Reshaping a minibinder against a histidine triad family protein

The surface this binder covered lay on a histidine triad (HIT) family protein. It took in the start of the chain, several loops and the edges of short helices, with greasy side chains scattered among charged ones. The binder was a helical protein of 65 residues. Every structure and binding effect described here was inferred by computation, and none was observed in an experiment.

The target sequence: MFARADCVFCAIEAGDAPAKIVARWLDAIAFTPLNPVTPGHTLVIPRVHVPDAVTDPAVTAATMHRAAGFAHEAFDHCNLITSVGEPATQTVFHLHIHVVPRTAGDGLLLPWTPQHAARYLTQD

The starting binder: SYDYVFSLLSRLYDELVAEGRSPEEIRRALVRAMLEWLRRKGEDESEEEVDAFIRNSILPVLRRR

In silico complex, binder last:
């Protein structure tokens, strides 16, 4: 219902699985992913189990509110990313928002990054 | 852990729906129950923040069932 026994993010929320918790709110928690892609990469999840960003928009709005506030206090530049479904690379079906801190030249690509142009350009 | 309070809110919701209570009465009852649980845990959350949690996170999940 509000939690699933087979969900690793539910287990992290309950304190039943290890994670480096970096923030707690009434409705959400923030923790470091196992394989951060940049320094400070953070996941923000609702305490209630919802599978993705489109199933319960009110939960998503509350979760994004916390992610945005966290990012505002922590980083000058970041991406706030959530993916819906396996084709979009979702592997844990508990809504999570990636806060991905960015710096110039960090090499992380987005769908609109010109990958072919970047591949053939000299990067200094 | 929120497991206990989630179970409590789910049972209370089902009871109040079965009694034919209005959505406003149900929301207020859930807010009161959550506030009481938080007080017993030593947490000092405002009624306004608890109301937002009930409206934005708890009720959408319960209504989707």
């Amino acid at each position: 219902m509000f939690a699933r026994a087979d969900c690793v993010f539910c287990a992290i929320e309950a304190g039943d699985a290890p994670a480096k918790i970096v923030a707690r709110w009434l409705d959400a928690i923030a923790f470091t992913p196992l394989n951060p892609v940049t320094p400070g990469h953070t996941l923000v999840i609702p305490r209630v189990h919802v599978p993705d960003a489109v199933t319960d928009p009110a939960v998503t709005a509350a979760t994004m509110h916390r992610a945005a506030g966290f990012a505002h206090e922590a980083f000058d530049h970041c991406n706030l990313i959530t993916s819906v479904g396996e084709p979009a690379t979702q592997t844990v079906f508990h809504l999570h928002i990636h806060v991905v801190p960015r710096t110039a030249g960090d090499g992380l690509l987005l769908p609109w990054t010109p990958q072919h142009a970047a591949r053939y350009l000299t990067q200094d | 852990s929120y497991d206990y309070v989630f179970s409590l809110l789910s049972r209370l919701y089902d009871e109040l729906v079965a009694e034919g209570r209005s959505p406003e009465e149900i929301r207020r009852a859930l807010v009161r129950a959550m506030l009481e649980w938080l007080r017993r845990k030593g947490e000092d959350e405002s009624e306004e923040e608890v109301d937002a949690f009930i409206r934005n996170s708890i009720l959408p999940v319960l209504r989707r069932r």

At the outset, the binder's third helix supplied much of the contact. Its I58, V61 and L62 gathered around target F2, its S57 and V61 met target V48, and its R64 formed a salt bridge with target D56. From the first helix, binder F6 reached target F2, R47 and V48, while binder Y2, L38, E45 and F53 leaned on target L26. Each round mutated the parent sequence, meaning the best design up to that point, and was judged against it. All mutations were in the binder.

Round 1. With F53Y, the binder was predicted to grip the target worse. The tyrosine, in the third helix, lay against target L26 and D27 just as the phenylalanine had, but binder S57 lost its hold on target V48. The added hydroxyl found no hydrogen bond to the target and may have nudged the helix out of place. F53 stayed.

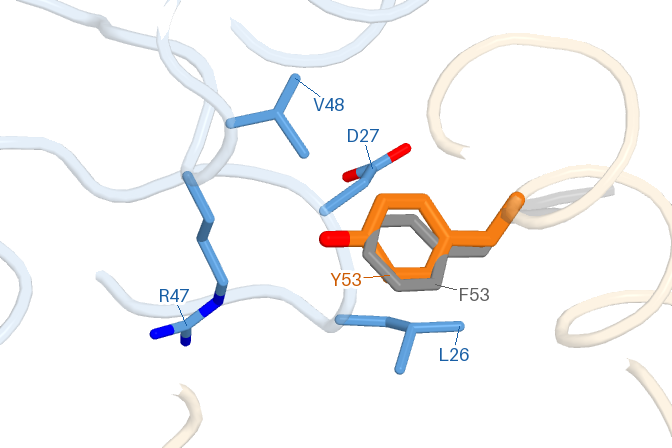
F53Y near target L26, D27, R47 and V48, with the old side chain in gray, the new one in orange and target residues in blue. Each close-up shows one of several predicted models, with close polar atoms joined by dashes; only those that persist from model to model count as bonds in the text.

Round 2. For E49D with F53L, both in the third helix, predicted binding went down sharply. Position 49 only grazed target L26 with either acid, while leucine at 53 kept target D27 but let go of L26. Binder Y2 also lost its hydrogen bond to the L26 backbone, and binder F6 left target R47. Leucine perhaps lacked the reach of the ring, though either mutation could have been responsible. Neither was kept.

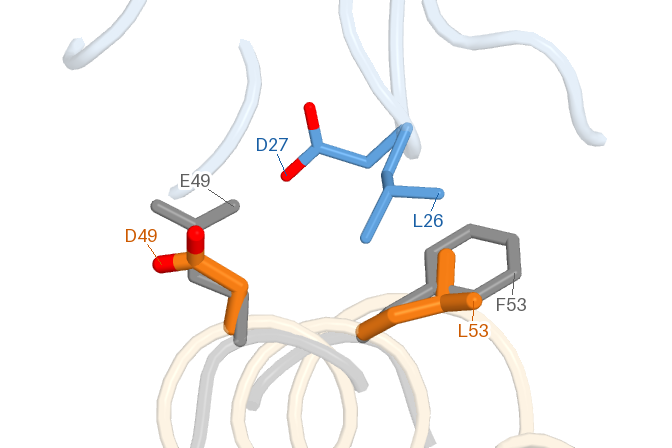
F53L and E49D beside target L26 and D27.

Round 3. With F6S, the modelled binder held the target much as before. The small serine in the first helix gave up target R47 and V48, kept F2 and picked up M1. Binder Y2, F53 and I58 also settled against target M1, although Y2 lost its hydrogen bond. This repacking may have made up for the missing ring. The parent sequence retained F6.

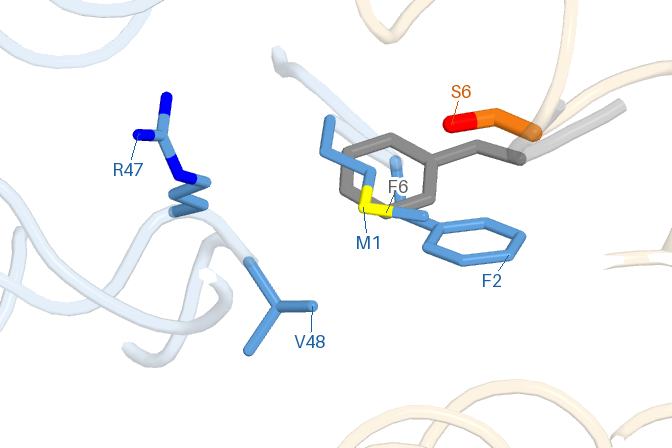
F6S with target M1, F2, R47 and V48.

Round 4. The computed verdict on Y2D, E49W and R64N together was greatly reduced binding. In the parent sequence, Y2 had rested on target L26 and R47, E49 had skimmed L26, and R64 had paired with target D56. The variant could not be placed on the target reliably, so there were no new contacts to read. Losing a ring and a charge pair while adding bulk offered several possible causes, and the set was discarded.

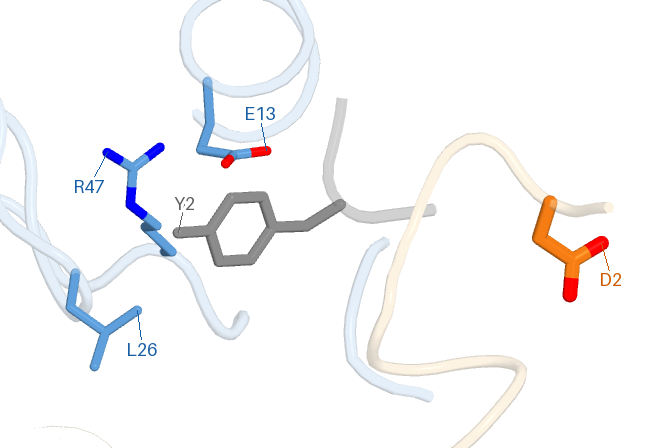
Y2D near target E13, L26 and R47, with the variant overlaid on the earlier design's pose.

Round 5. In the prediction, L38I, E49Q and I58Y were strongly unfavorable to binding when placed in the parent sequence. Binder L38, in the second helix, had pressed on target L26, E49 had brushed it, and I58 had sat against target F2. Again no trustworthy binding arrangement emerged. A tyrosine might have crowded F2, but this round could not separate it from its companions. All were dropped.

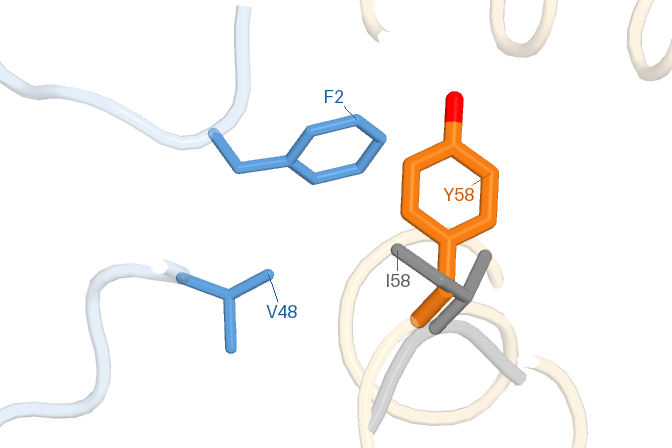
I58Y beside target F2 and V48.

Round 6. With S1M and R64Y, the binder was expected to grip the target far worse. S1, at the tip of the chain, had hardly met target A14, whereas R64 had both packed and formed a salt bridge with target D56. The variant's position was too uncertain to interpret. Tyrosine could not supply arginine's positive charge, but its share of the damage was unknown. The parent sequence stood.

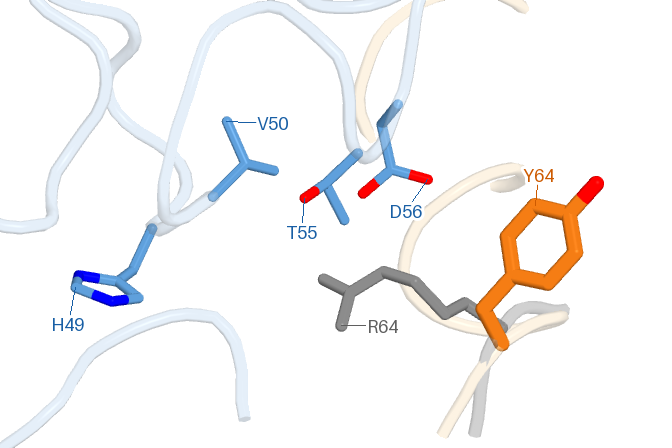
R64Y near target H49, V50, T55 and D56, with the variant overlaid on the earlier design's pose.

Round 7. With P60S, predicted binding went up. The proline, in the third helix, had only skirted target D56 and A58, while the serine made a hydrogen bond to D56. A small hydroxyl is a natural partner for a carboxylate, and removing proline may also have steadied the helix by restoring a backbone NH. This variant became the parent sequence.

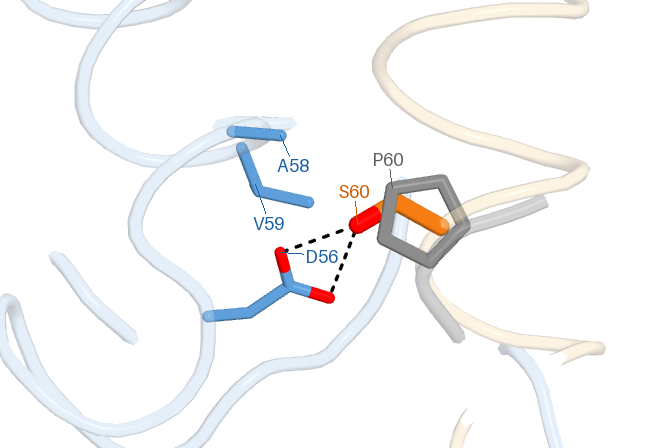
P60S with target D56, A58 and V59.

Round 8. With Y2M and S10E, the models suggested that the binder might well bind more avidly. In the opening loop, tyrosine had lain on target L26 and R47; methionine kept R47 and turned toward target E13. In the first helix, position 10 stayed at the fringe, its glutamate just brushing target M1 and F2. The flexible methionine may have fitted this edge better, but the gain belonged to the pair, and both were carried forward.

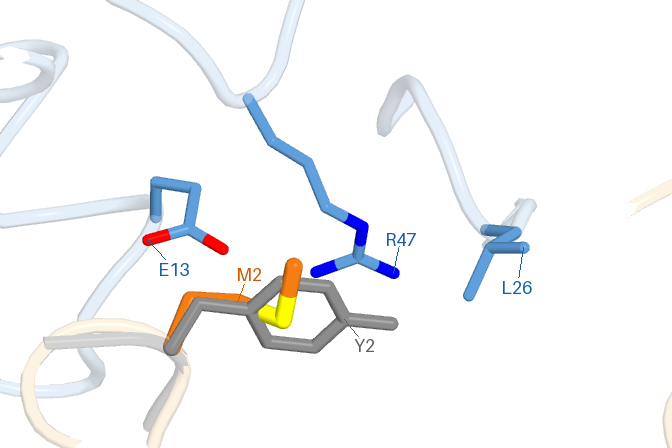
Y2M among target E13, L26 and R47.

Round 9. E49D and F53L returned in the updated parent sequence, and the computed verdict was much reduced binding. Binder E49 had by now formed a salt bridge with target R66, which the shorter aspartate failed to keep. Leucine at 53 retained both target L26 and D27 this time, but binder V50 left L26 and binder M2 left target E13. Lost reach at 49 was a plausible contributor here, though the mutations were still not separated. Both were rejected.

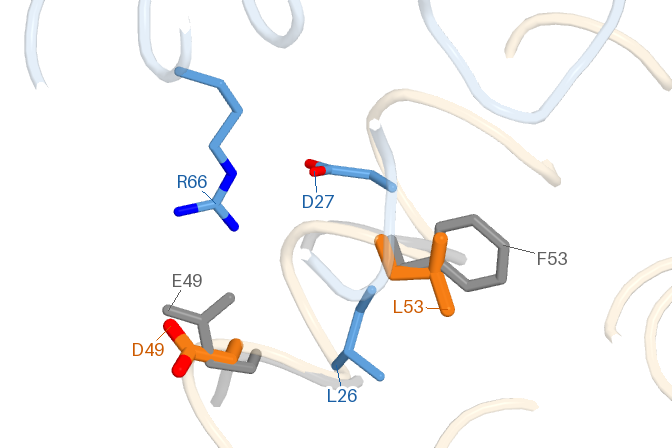
F53L and E49D with target L26, D27 and R66.

Round 10. K41Q appeared inconsequential for predicted binding. Neither lysine nor glutamine at this spot in the second helix made lasting contact with the target, which probably explained why removing the charge mattered so little. K41 remained.

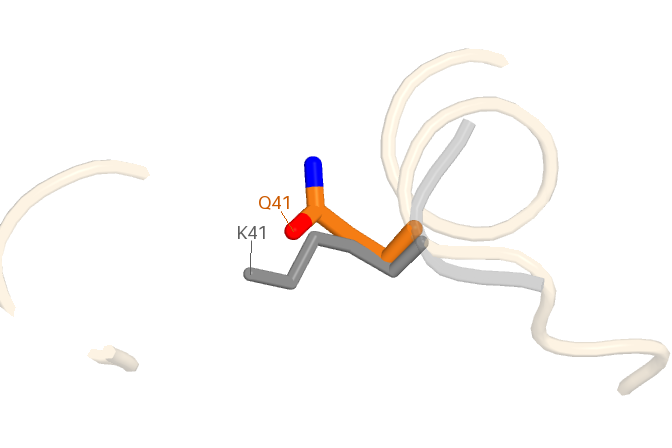
K41Q, with no target residue near enough to be drawn.

Round 11. With E45K and I58F, the modelled binder gripped the target far worse. E45, in the loop before the third helix, had only glanced off target L26, while I58 had packed against target F2. No dependable pose was found for the variant. Another ring at 58 raised the suspicion of crowding, although the charge reversal at 45 could also have contributed. Neither was adopted.

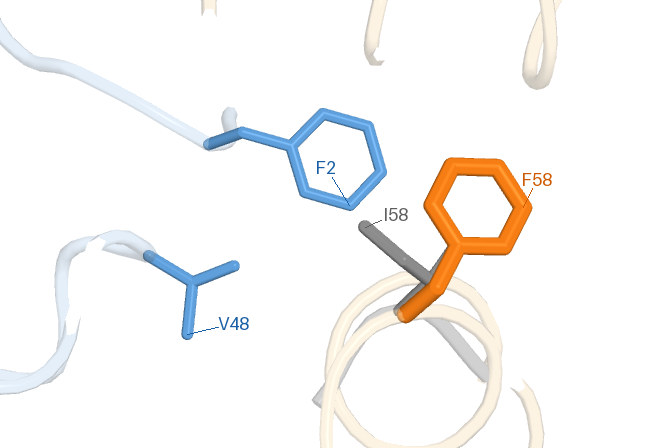
I58F next to target F2 and V48.

Round 12. For D3E with R65L, computed binding went down. Binder D3, in the first helix, had sat near the like-charged target D16, and glutamate there made no stable contact. At the chain's end, position 65 scarcely reached target M1 as arginine or leucine. An apparent repulsion had gone, so the contacts did not explain the loss. The pair was set aside.

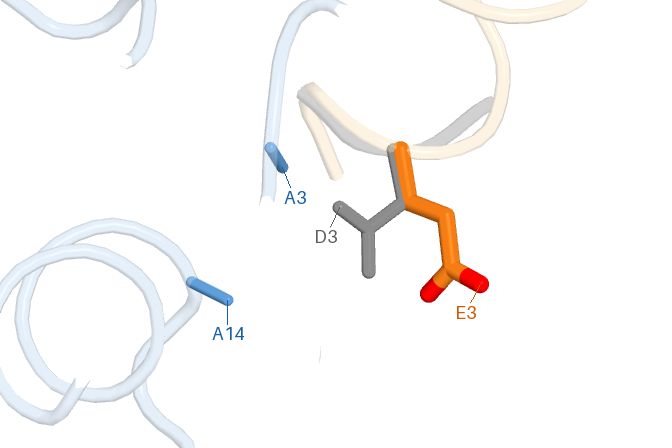
D3E near target A3 and A14.

Round 13. With I58Y alone, the binder was predicted to bind far less avidly. Tyrosine still lay against target F2, but binder S57 came away from target V48, even as binder M34 gained contact with target L26. The ring probably took more room than isoleucine and shifted the third helix. That reading also fitted rounds 5 and 11, where aromatics at 58 had come with other mutations. I58 stayed.

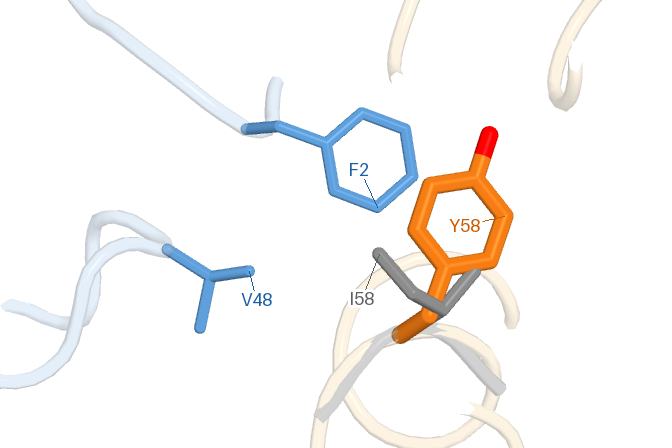
I58Y against target F2 and V48.

Round 14. The verdict on M2F with S60P was reduced binding in the models. Phenylalanine at 2 exchanged target E13 for L26 while keeping R47, and proline at 60 gave up the hydrogen bond to target D56. Binder F6 also lost target R47, and binder V50 lost L26. The result agreed with the benefit of serine in round 7, without revealing what the phenylalanine did by itself. The parent sequence kept M2 and S60.

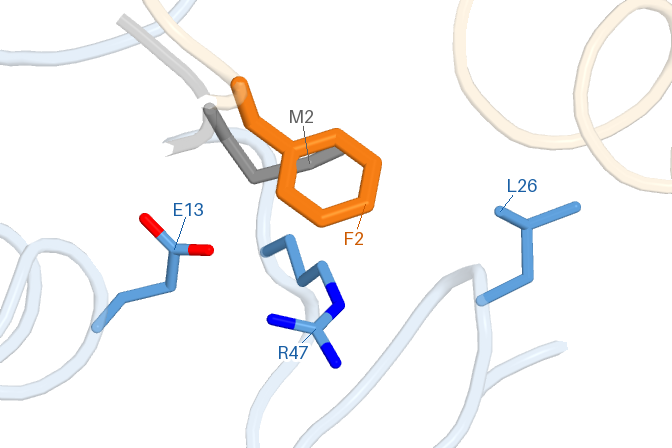
M2F with target E13, L26 and R47.

Round 15. V61E, placed in the parent sequence, was computed to be unfavorable to binding. Valine in the third helix had nestled against target F2 and V48. Glutamate kept those neighbors and reached target V50, but brought its negative charge close to target D56. Repulsion, and the cost of putting a carboxylate among greasy side chains, likely outweighed the extra contact. V61 was retained.

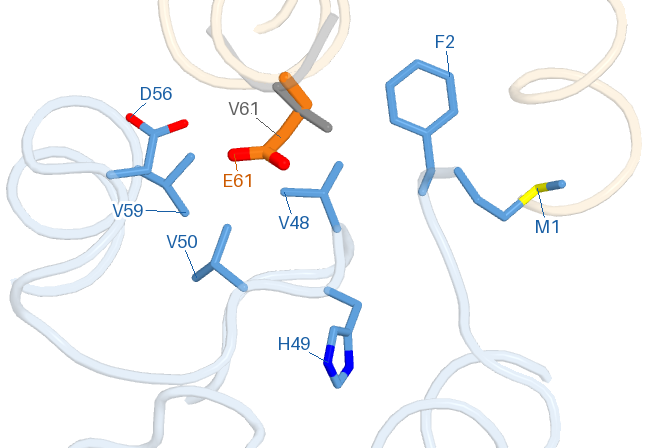
V61E among target M1, F2, V48, H49, V50, D56 and V59.

Round 16. With M2W, L62W and R64Y, the binder's predicted grip was far worse. M2 had rested on target E13 and R47, and L62 on target F2. R64 had made a salt bridge with target D56 and a hydrogen bond to the backbone of target T55. The variant had no convincing placement. So much aromatic bulk may have been hard to accommodate, but no single mutation could be blamed, and none was kept.

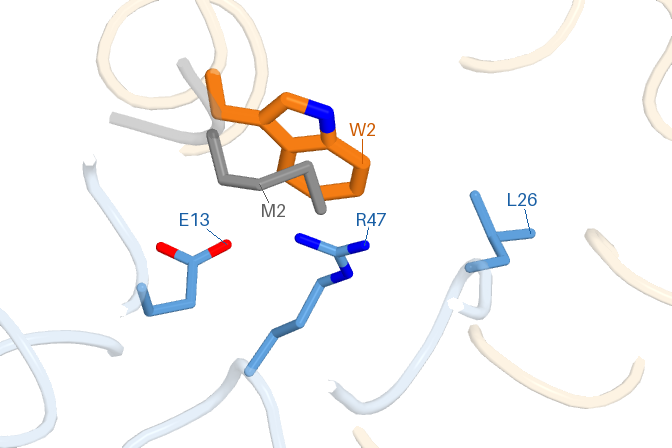
M2W near target E13, L26 and R47, with the variant overlaid on the earlier design's pose.

Round 17. For D3R, W37Y and E45V together, predicted binding went up. Arginine at 3 turned a like-charge encounter with target D16 into a salt bridge. Position 37, in the second helix, still had no steady contact, and position 45 still only brushed target L26. Around L26, binder M2 and M34 moved in as L38 and V50 withdrew, and binder E49 lost its bridge to target R66. The charge reversal was the most evident explanation, though it was never tested alone. All three entered the parent sequence.

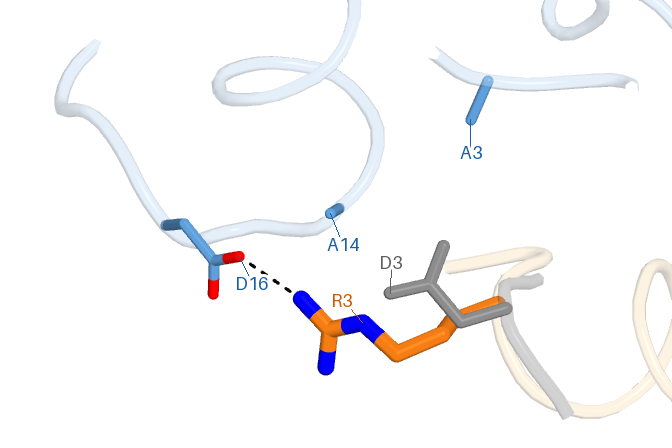
D3R with target A3, A14 and D16.

Round 18. With R64Q, the binder was expected to bind about as before. In this parent sequence, arginine packed on target D56 and hydrogen-bonded to the T55 backbone, with no salt bridge. Glutamine kept the packing and bonded to D56 instead. A long polar side chain thus seemed sufficient here, even without a charge. R64 was left in place.

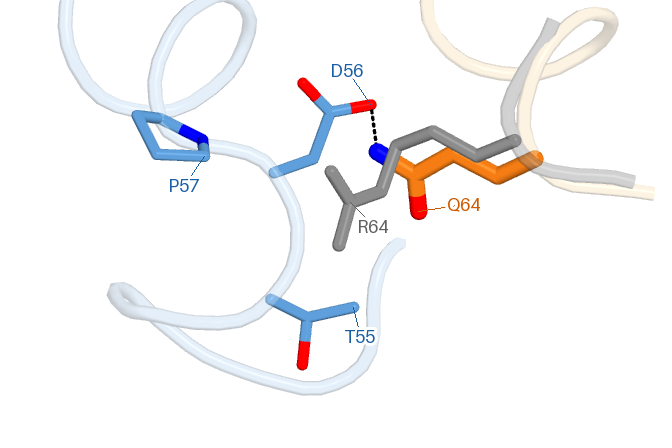
R64Q beside target T55, D56 and P57.

Round 19. The computed verdict on E10Y was essentially unchanged binding. Glutamate had only skimmed target M1 and F2, whereas tyrosine packed against both. The contacts did not explain why fuller coverage brought no clear gain, and E10 stayed.

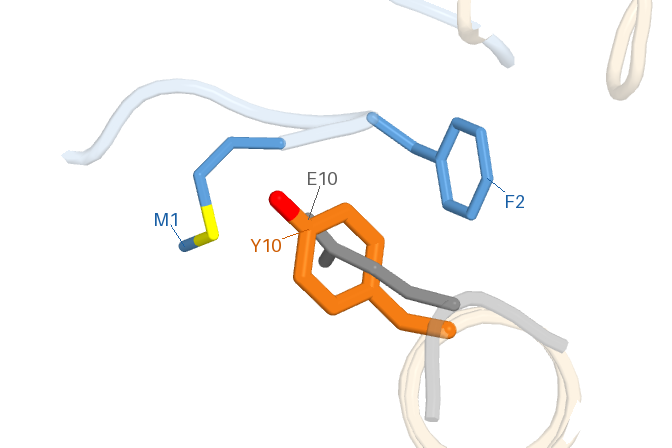
E10Y next to target M1 and F2.

The best design overall came from round 17 and carried Y2M, D3R, S10E, W37Y, E45V and P60S. It was predicted to bind far better than the starting binder, with a confidently modelled interface.

The final binder: SMRYVFSLLERLYDELVAEGRSPEEIRRALVRAMLEYLRRKGEDVSEEEVDAFIRNSILSVLRRR

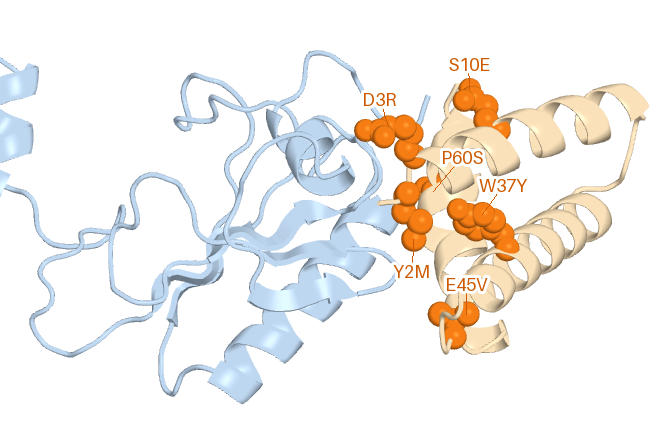
The whole final complex, with the target in pale blue, the binder in pale orange and side chains that differ from the start as orange spheres.

What the predictions favored on this target was a close hydrophobic fit with well-matched polar edges. Binder I58, V61 and L62 covered target F2, with S57 and V61 on target V48. Compact aliphatic side chains suited 58 and 61, and the substitutions to avoid were an aromatic at 58 and an acid at 61. Binder F53 covered target L26 and D27, where phenylalanine did better than tyrosine, and leucine paired with D49 fared poorly. Binder F6 added packing but tolerated serine, and extra bulk at 10 earned nothing.

At the edges, the predictions favored hydrogen-bond donors toward target D56: serine rather than proline at binder position 60, and a long polar residue, arginine or glutamine, at 64. At the binder's other end, they favored a flexible methionine at 2 against target E13, L26 and R47, and an arginine rather than an acid at 3 facing target D16, although each of those last choices was supported only in combination with other mutations.